The starting design was an antibody Fv against the thiamine biosynthesis protein ThiS from Planctomycetota.

Target: MLSLTINGKKREFAAGLIKATLSSLLDELGINHATIVAEVDGEIIKRQDFDETKLSSGQRIELVRFVGGG

Starting design: VH: EVQLVQSGAEVKKPGSSVKVSCKASGGIFSSLTFSWVRQAPGQGLEWMGVILLRIGKINYAQKFQGRVTITADESTSTAYMELSSLRSEDTAVYYCARQEFMDPGDFSWGQGTLVTVSS VL: NFMLTQPHSVSESPGKTVTISCTRSSGSITDAYVQWYQQRPGSAPTTVIYENNKRRSGVPDRFSGSIDSSSNSASLTISGLKTEDEADYYCQSGDADLAIYVFGGGTKLTVL

Structure prediction before any mutation:
């Protein structure tokens, strides 16, 4: 069970449902990677690093729309 | 639908400062991204800076670095842009523009605020 | 960082088609989405195209956007020109990692 706080709202995901990366989370949420800025536990993650950013339960994720930035 | 209402026109002297407000109604204020864009008479749109409210990130165009300050007040749902050390070439219409997180097609521009800098 | 270059003006007759170009100076036009704004005299800009080729709600389908990676450019195409299309048009792109927006210099469209 992966438990995250996303934009201030708690969300839970079945263990093993996704590869627990920022990319896979965005895909699960149906969010276009090119249209957002992502912050994990206070650190802004560059789009090129979305695939390599592993997530764990209890993390705080903030997603912000930034069209034209992607 | 989110609406943006900006403060009224201002006439300022060189060397002074101006603070323009942009009140948002509708939507979730903390989920918005606000940009400030200006347009001098007969000229094009010039991006000044942005605030990403959810993460508290602010970035300014290099031309305005050191003279512009962008802030927001969640309690009044209002974004602000302050430009200091005004010069005559700062005479322009100043726009706020915002973007909603969950709807990438939901852009709004404020009505614009004319700032005239004259001696 | 990069610049977006547009023709200063374009003109065409009612009923015809016009294409406004937007060329990126460095990096690839495909690195970020392009938006297009319409501005009539005395009015605030309004979005007509977002994310390269999507029309904002209420924008007629005679407006279309496209990307050409070989010329490193975006284009706004307006078919079936009407006199009400006479306006200034701006392209816009940016860089999300740097949190910057970049506007083109603008194009005045005249419908003769």
């Amino acid at each position: 069970m992966l438990s995250l706080t996303i934009n201030g709202k708690k969300r839970e995901f079945a263990a093993g449902l996704i590869k627990a990366t920022l990319s896979s989370l965005l895909d699960e949420l149906g969010i276009n990677h090119a249209t957002i800025v992502a912050e994990v536990d206070g650190e802004i993650i560059k789009r090129q690093d979305f695939d390599e950013t592993k997530l764990s339960s209890g993390q705080r994720i903030e997603l912000v729309r930034f069209v034209g930035g992607g | 639908e989110v609406q943006l209402v900006q403060s009224g026109a201002e006439v300022k002297k060189p060397g002074s400062s101006v603070k323009v407000s942009c009140k948002a109604s509708g939507g979730i204020f903390s989920s918005l991204t606000f940009s400030w864009v200006r347009q001098a008479p007969g000229q094009g749109l010039e991006w000044m800076g942005v605030i990403l409210l959810r993460i508290g990130k602010i970035n300014y165009a290099q031309k305005f670095q050191g003279r512009v300050t962008i802030t927001a007040d969640e309690s009044t749902s209002t974004a602000y842009m302050e430009l200091s050390s005004l010069r005559s070439e700062d005479t322009a219409v100043y726009y706020c523009a915002r973007q909603e997180f969950m709807d990438p097609g939901d852009f709004s521009w404020g009505q614009g605020t004319l700032v005239t800098v004259s001696s | 960082n990069f610049m977006l270059t547009q023709p200063h003006s374009v003109s065409e007759s009612p009923g015809k088609t016009v294409t406004i170009s937007c060329t990126r100076s460095s990096g690839s036009i495909t690195d970020a989405y392009v938006q297009w704004y319409q501005q009539r005299p005395g009015s605030a800009p309004t979005t007509v195209i977002y994310e390269n080729n999507k029309r904002r709600s209420g924008v007629p389908d005679r407006f279309s956007g496209s990307i050409d990676s070989s010329s490193n450019s975006a284009s706004l195409t307006i078919s079936g020109l009407k006199t009400e299309d006479e306006a200034d048009y701006y392209c816009q792109s940016g860089d999300a990692d740097l949190a910057i927006y970049v506007f083109g210099g603008g194009t005045k469209l005249t419908v003769l």

Binder residues are marked HC (heavy chain) or LC (light chain) and numbered sequentially along each chain; unmarked residues belong to the target. All structures and outcomes here were computed from models of the interface, not measured.

The Fv sat over the target's last strand and the tail that follows it. HC Leu52 lay against Val37, Val64 and Phe66, while HC Val50, LC Ala99 and LC Tyr101 also surrounded Phe66. HC Arg54 formed a salt bridge with Glu62, and both chains made hydrogen bonds to the target's backbone.

## HC position 101

The first variant changed HC phenylalanine 101 to aspartate. The phenylalanine, in CDR-H3, had touched Ile36, Leu63, Val64 and Arg65. The variant was predicted to bind far better and became the working design.

The aspartate kept the Val64 contact and the backbone hydrogen bond with Arg65, while HC Gln99 gained a bond to the Arg65 backbone and HC Met102 reached Leu63. Removing the ring may have let the loop settle, and an acid may suit the nearby arginine.

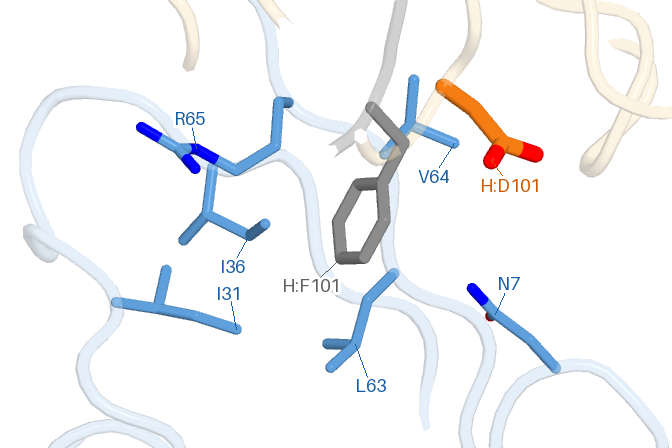
HC phenylalanine 101 to aspartate near Ile36 and Leu63 to Arg65, with the old side chain gray, the new one orange and target residues blue. Here and below, any dashes link polar atoms that lie close in one sampled model; only those that persist from model to model count as bonds in the text.

## HC position 99 and LC position 96

HC glutamine 99 to threonine was paired with LC alanine 96 to proline. The glutamine had hydrogen-bonded to the Arg65 and Gly68 backbones, and the alanine had touched Thr35 and Phe66. The predicted effect was negative, and neither was kept.

The threonine merely touched Gly68, and the proline met Arg47 and Phe66. The lost hydrogen bonds may have outweighed new salt bridges from LC Asp95 and LC Asp97 to Arg47, though the proline could share the blame.

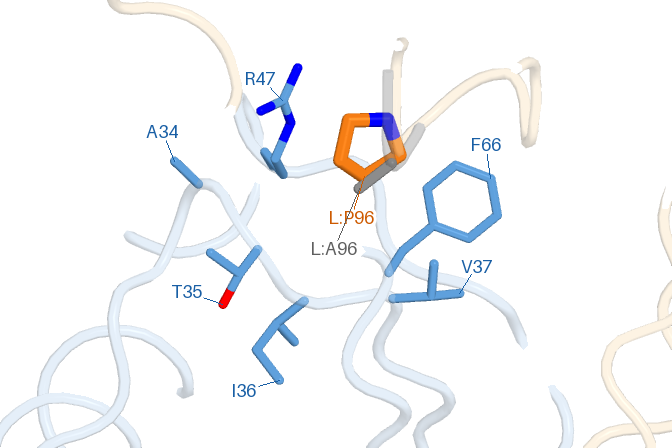
LC alanine 96 to proline, with Thr35, Arg47 and Phe66.

## LC position 33

LC tyrosine 33 to threonine replaced a CDR-L1 ring resting against Thr35 and Val67. This was expected to enhance affinity and joined the working design.

The threonine still touched Thr35, and LC Glu51 now met Val67. A smaller side chain probably left more room around the tail.

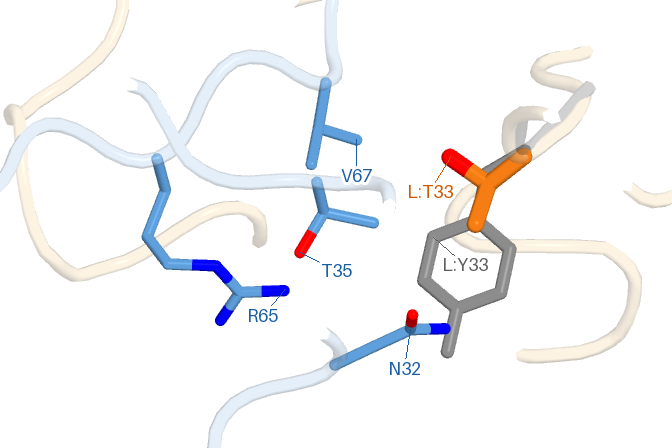
LC tyrosine 33 to threonine, with Asn32, Thr35 and Val67.

## LC position 101

In CDR-L3, LC tyrosine 101 to aspartate altered a residue that ran along Phe66 to Gly69 and hydrogen-bonded to the Gly68 backbone. The variant was predicted to bind worse and was dropped.

The aspartate touched Phe66 and Gly68 but bonded to Gly69 instead, and HC Gln99 also lost its Gly68 bond. Disturbing these bonds was the likely cost.

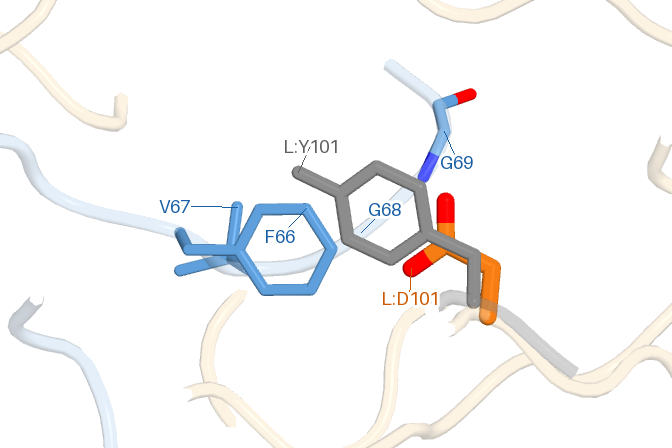
LC tyrosine 101 to aspartate beside Phe66 to Gly69.

## HC positions 52 and 97

This variant combined HC leucine 52 to lysine with HC alanine 97 to valine. The leucine had covered Val37, Val64 and Phe66, whereas the alanine only grazed Gly70. The pair was predicted to be severely damaging and was discarded.

The complex could not be modelled reliably, so the new contacts were unknown. A charge on the hydrophobic patch was one plausible cause, and crowding near Gly70 another.

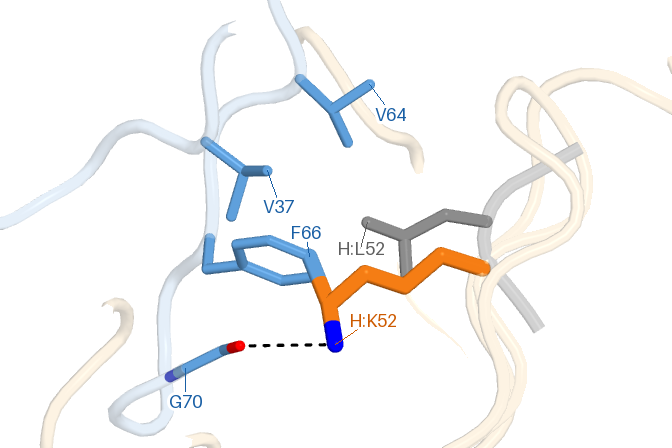
HC leucine 52 to lysine, with Val37, Val64 and Phe66.

## LC positions 95 and 99

LC aspartate 95 to phenylalanine came with LC alanine 99 to leucine. Both original residues had touched Phe66, the aspartate only faintly. Predicted binding was about the same, so the working design stood.

The phenylalanine remained marginal, while the leucine spanned Val37 and Phe66. The loss of a hydrogen bond from HC Gln99 to Val67 may have offset the added packing.

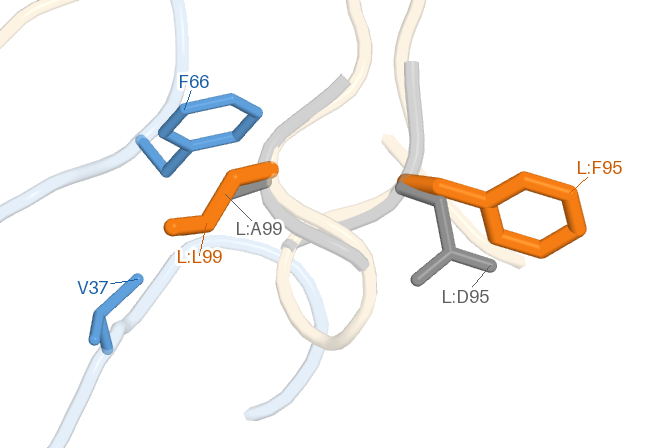
LC alanine 99 to leucine and LC aspartate 95 to phenylalanine, with Val37 and Phe66.

## HC position 101 and LC position 31

Next came HC aspartate 101 to glutamine and LC aspartate 31 to tryptophan. The HC residue had contacted Val64 and the Arg65 backbone, and the LC residue had skimmed Ala34 and Arg47. Together they were expected to reduce affinity sharply, and both were dropped.

The glutamine preserved the old contacts and the tryptophan made only glancing ones, but HC Ser35 and HC Gln99 lost hydrogen bonds to Gly69 and Gly68, respectively. Either the lost charges or the added bulk may have shifted the tail.

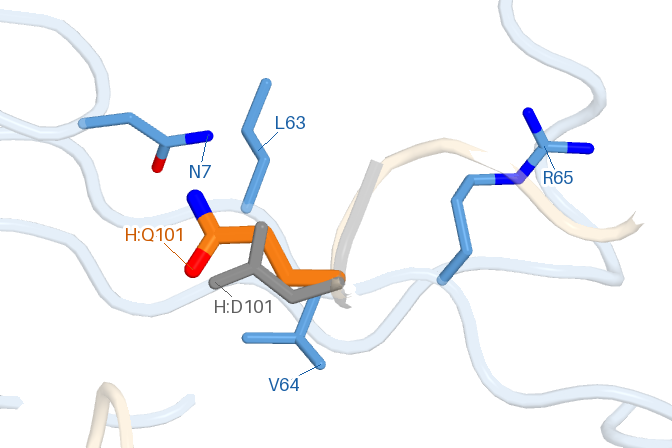
HC aspartate 101 to glutamine near Leu63, Val64 and Arg65.

## HC position 102 and LC position 101

HC methionine 102 to phenylalanine accompanied LC tyrosine 101 to leucine. The methionine had touched Leu63, and the tyrosine had lined Phe66 to Gly69. This variant was predicted to bind far worse and was set aside.

The phenylalanine additionally reached Asn7 and Ile31. The leucine, however, could not hydrogen-bond to Gly68, and HC Ser35 and HC Gln99 again lost bonds to the tail. That probably mattered, although neither substitution was tested alone.

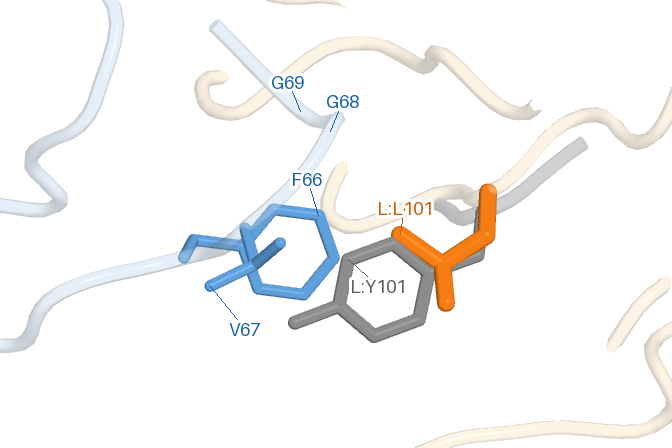
LC tyrosine 101 to leucine beside Phe66 to Gly69.

## An aromatic at LC position 92

LC glutamine 92 to tyrosine replaced a side chain hydrogen-bonded to the Val67 backbone. The predicted effect was strongly negative, so the glutamine stayed.

The tyrosine found no stable contact, and heavy-chain interactions with Gly68, Gly69 and Gly70 disappeared. The ring probably crowded the tail out of position.

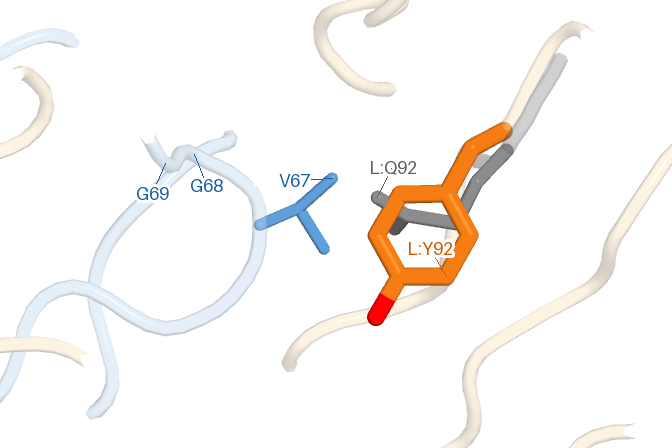
LC glutamine 92 to tyrosine, with Val67, Gly68 and Gly69.

## An aliphatic at LC position 92

LC glutamine 92 to leucine changed the same partner of Val67. It was predicted to be damaging and was not retained.

The leucine only brushed Gly68, and the same heavy-chain interactions vanished. Since leucine is close to glutamine in size, the polar amide itself appeared to matter.

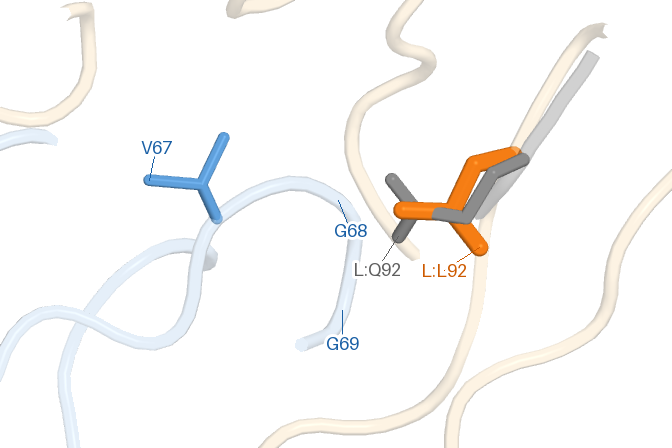
LC glutamine 92 to leucine, with Val67, Gly68 and Gly69.

## HC position 107 and LC position 99

HC phenylalanine 107 to asparagine was combined with LC alanine 99 to isoleucine. The phenylalanine had lacked a consistent target contact, and the alanine had touched Phe66. The pair was predicted to be advantageous, and both entered the working design.

The asparagine met Gly70, and the isoleucine bridged Val37 and Phe66. LC Thr47 gained a hydrogen bond to Gly70 as HC Ser35 lost its bond to Gly69. Fuller hydrophobic coverage, a better seat for the tail's end, or both could explain the gain.

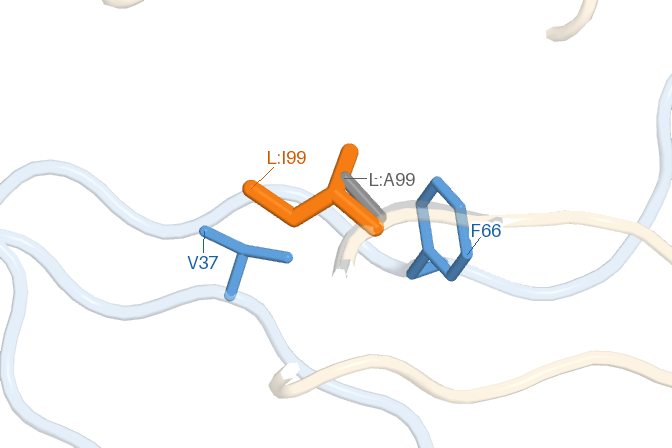
LC alanine 99 to isoleucine, with Val37 and Phe66.

## HC position 101 and LC position 51

HC aspartate 101 to glutamate came with LC glutamate 51 to methionine. The former position had contacted Val64 and the Arg65 backbone; the latter had touched Val67 and formed a salt bridge with Arg65. The pair was predicted to be tolerated without benefit and was not carried forward.

The backbone bond and Val67 contact survived, but the Val64 contact and salt bridge did not. The contacts did not explain why these losses cost so little.

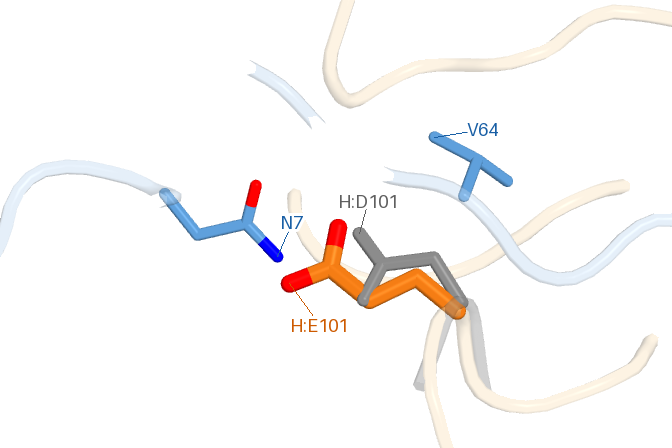
HC aspartate 101 to glutamate, with Asn7 and Val64.

## LC position 33 revisited

LC threonine 33 to valine swapped a hydroxyl for a methyl in the residue touching Thr35. The predicted effect was neutral, and the threonine remained.

The valine touched both Thr35 and Val67. Small size seemed more important here than polarity.

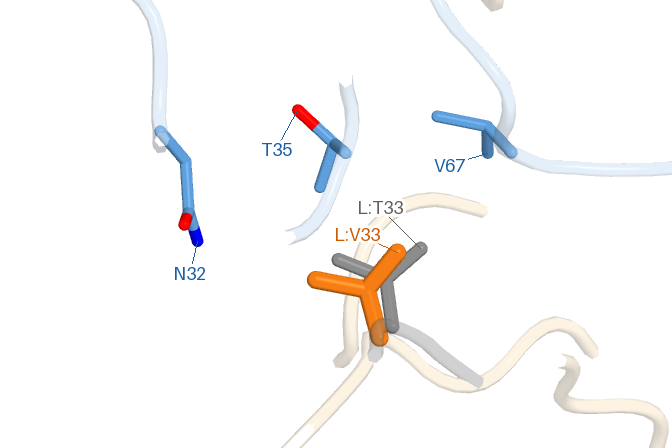
LC threonine 33 to valine, with Asn32, Thr35 and Val67.

## An amide at LC position 101

LC tyrosine 101 to asparagine shortened the side chain that lined Phe66 to Gly69. Expected affinity was essentially unchanged, and the working design kept its tyrosine.

The asparagine touched Phe66 and Gly69 and preserved the Gly68 hydrogen bond. LC Gln92 gained a bond to Gly69, while HC Asn107 and LC Thr47 let go of Gly70. This suggested that the Gly68 bond mattered more than the ring.

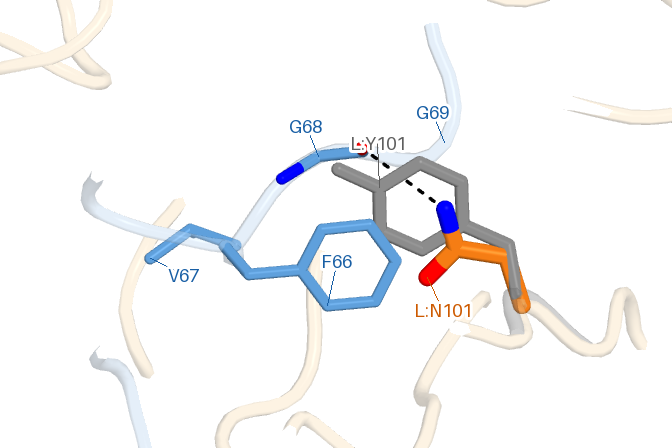
LC tyrosine 101 to asparagine beside Phe66 to Gly69.

## HC position 33 and LC position 101

HC threonine 33 to asparagine was paired with LC tyrosine 101 to tryptophan. The threonine had grazed Val64, and the tyrosine had lined the tail and bonded to Gly68. The variant was predicted to bind worse and was dropped.

The asparagine bonded to the Arg65 backbone. The tryptophan touched Phe66 but bonded to Val67 rather than Gly68, and HC Arg54 lost its salt bridge with Glu62. Either loss could have contributed.

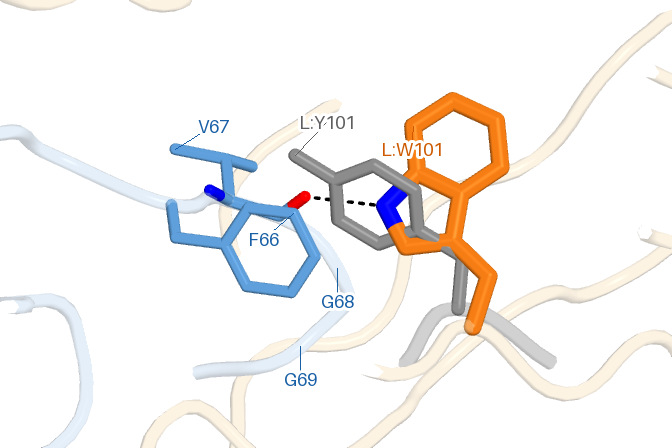
LC tyrosine 101 to tryptophan beside Phe66 to Gly69.

## The resulting design

The best design overall carried HC phenylalanine 101 to aspartate, HC phenylalanine 107 to asparagine, LC tyrosine 33 to threonine and LC alanine 99 to isoleucine. It was predicted to bind far better than the start, with a confidently modelled interface.

Final design: VH: EVQLVQSGAEVKKPGSSVKVSCKASGGIFSSLTFSWVRQAPGQGLEWMGVILLRIGKINYAQKFQGRVTITADESTSTAYMELSSLRSEDTAVYYCARQEDMDPGDNSWGQGTLVTVSS VL: NFMLTQPHSVSESPGKTVTISCTRSSGSITDATVQWYQQRPGSAPTTVIYENNKRRSGVPDRFSGSIDSSSNSASLTISGLKTEDEADYYCQSGDADLIIYVFGGGTKLTVL

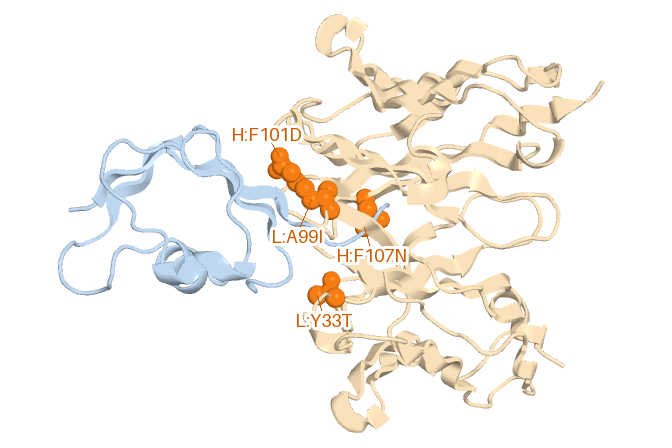
The final complex, with the target pale blue, the binder pale orange and the substituted side chains as orange spheres.

## What the predictions favored

Above all, the predictions favored neutral polar side chains that hydrogen-bond to the target's backbone from Arg65 to Gly70: glutamine at LC 92 and probably HC 99, and tyrosine or asparagine at LC 101. The tail's glycines have no side chains to grip, which likely explains this reliance on backbone bonds.

They also favored an acidic residue at HC 101 and a small one at LC 33. Evidence from paired substitutions was less certain, but supported hydrophobic residues at HC 52 and LC 99 over Val37 and Phe66, asparagine at HC 107, and keeping HC Arg54 paired with Glu62.

The changes to avoid were large rings at HC 101, LC 33 or LC 92, probably a charge at HC 52, and substitutions that sacrificed hydrogen bonds to Gly68, even when contacts grew elsewhere.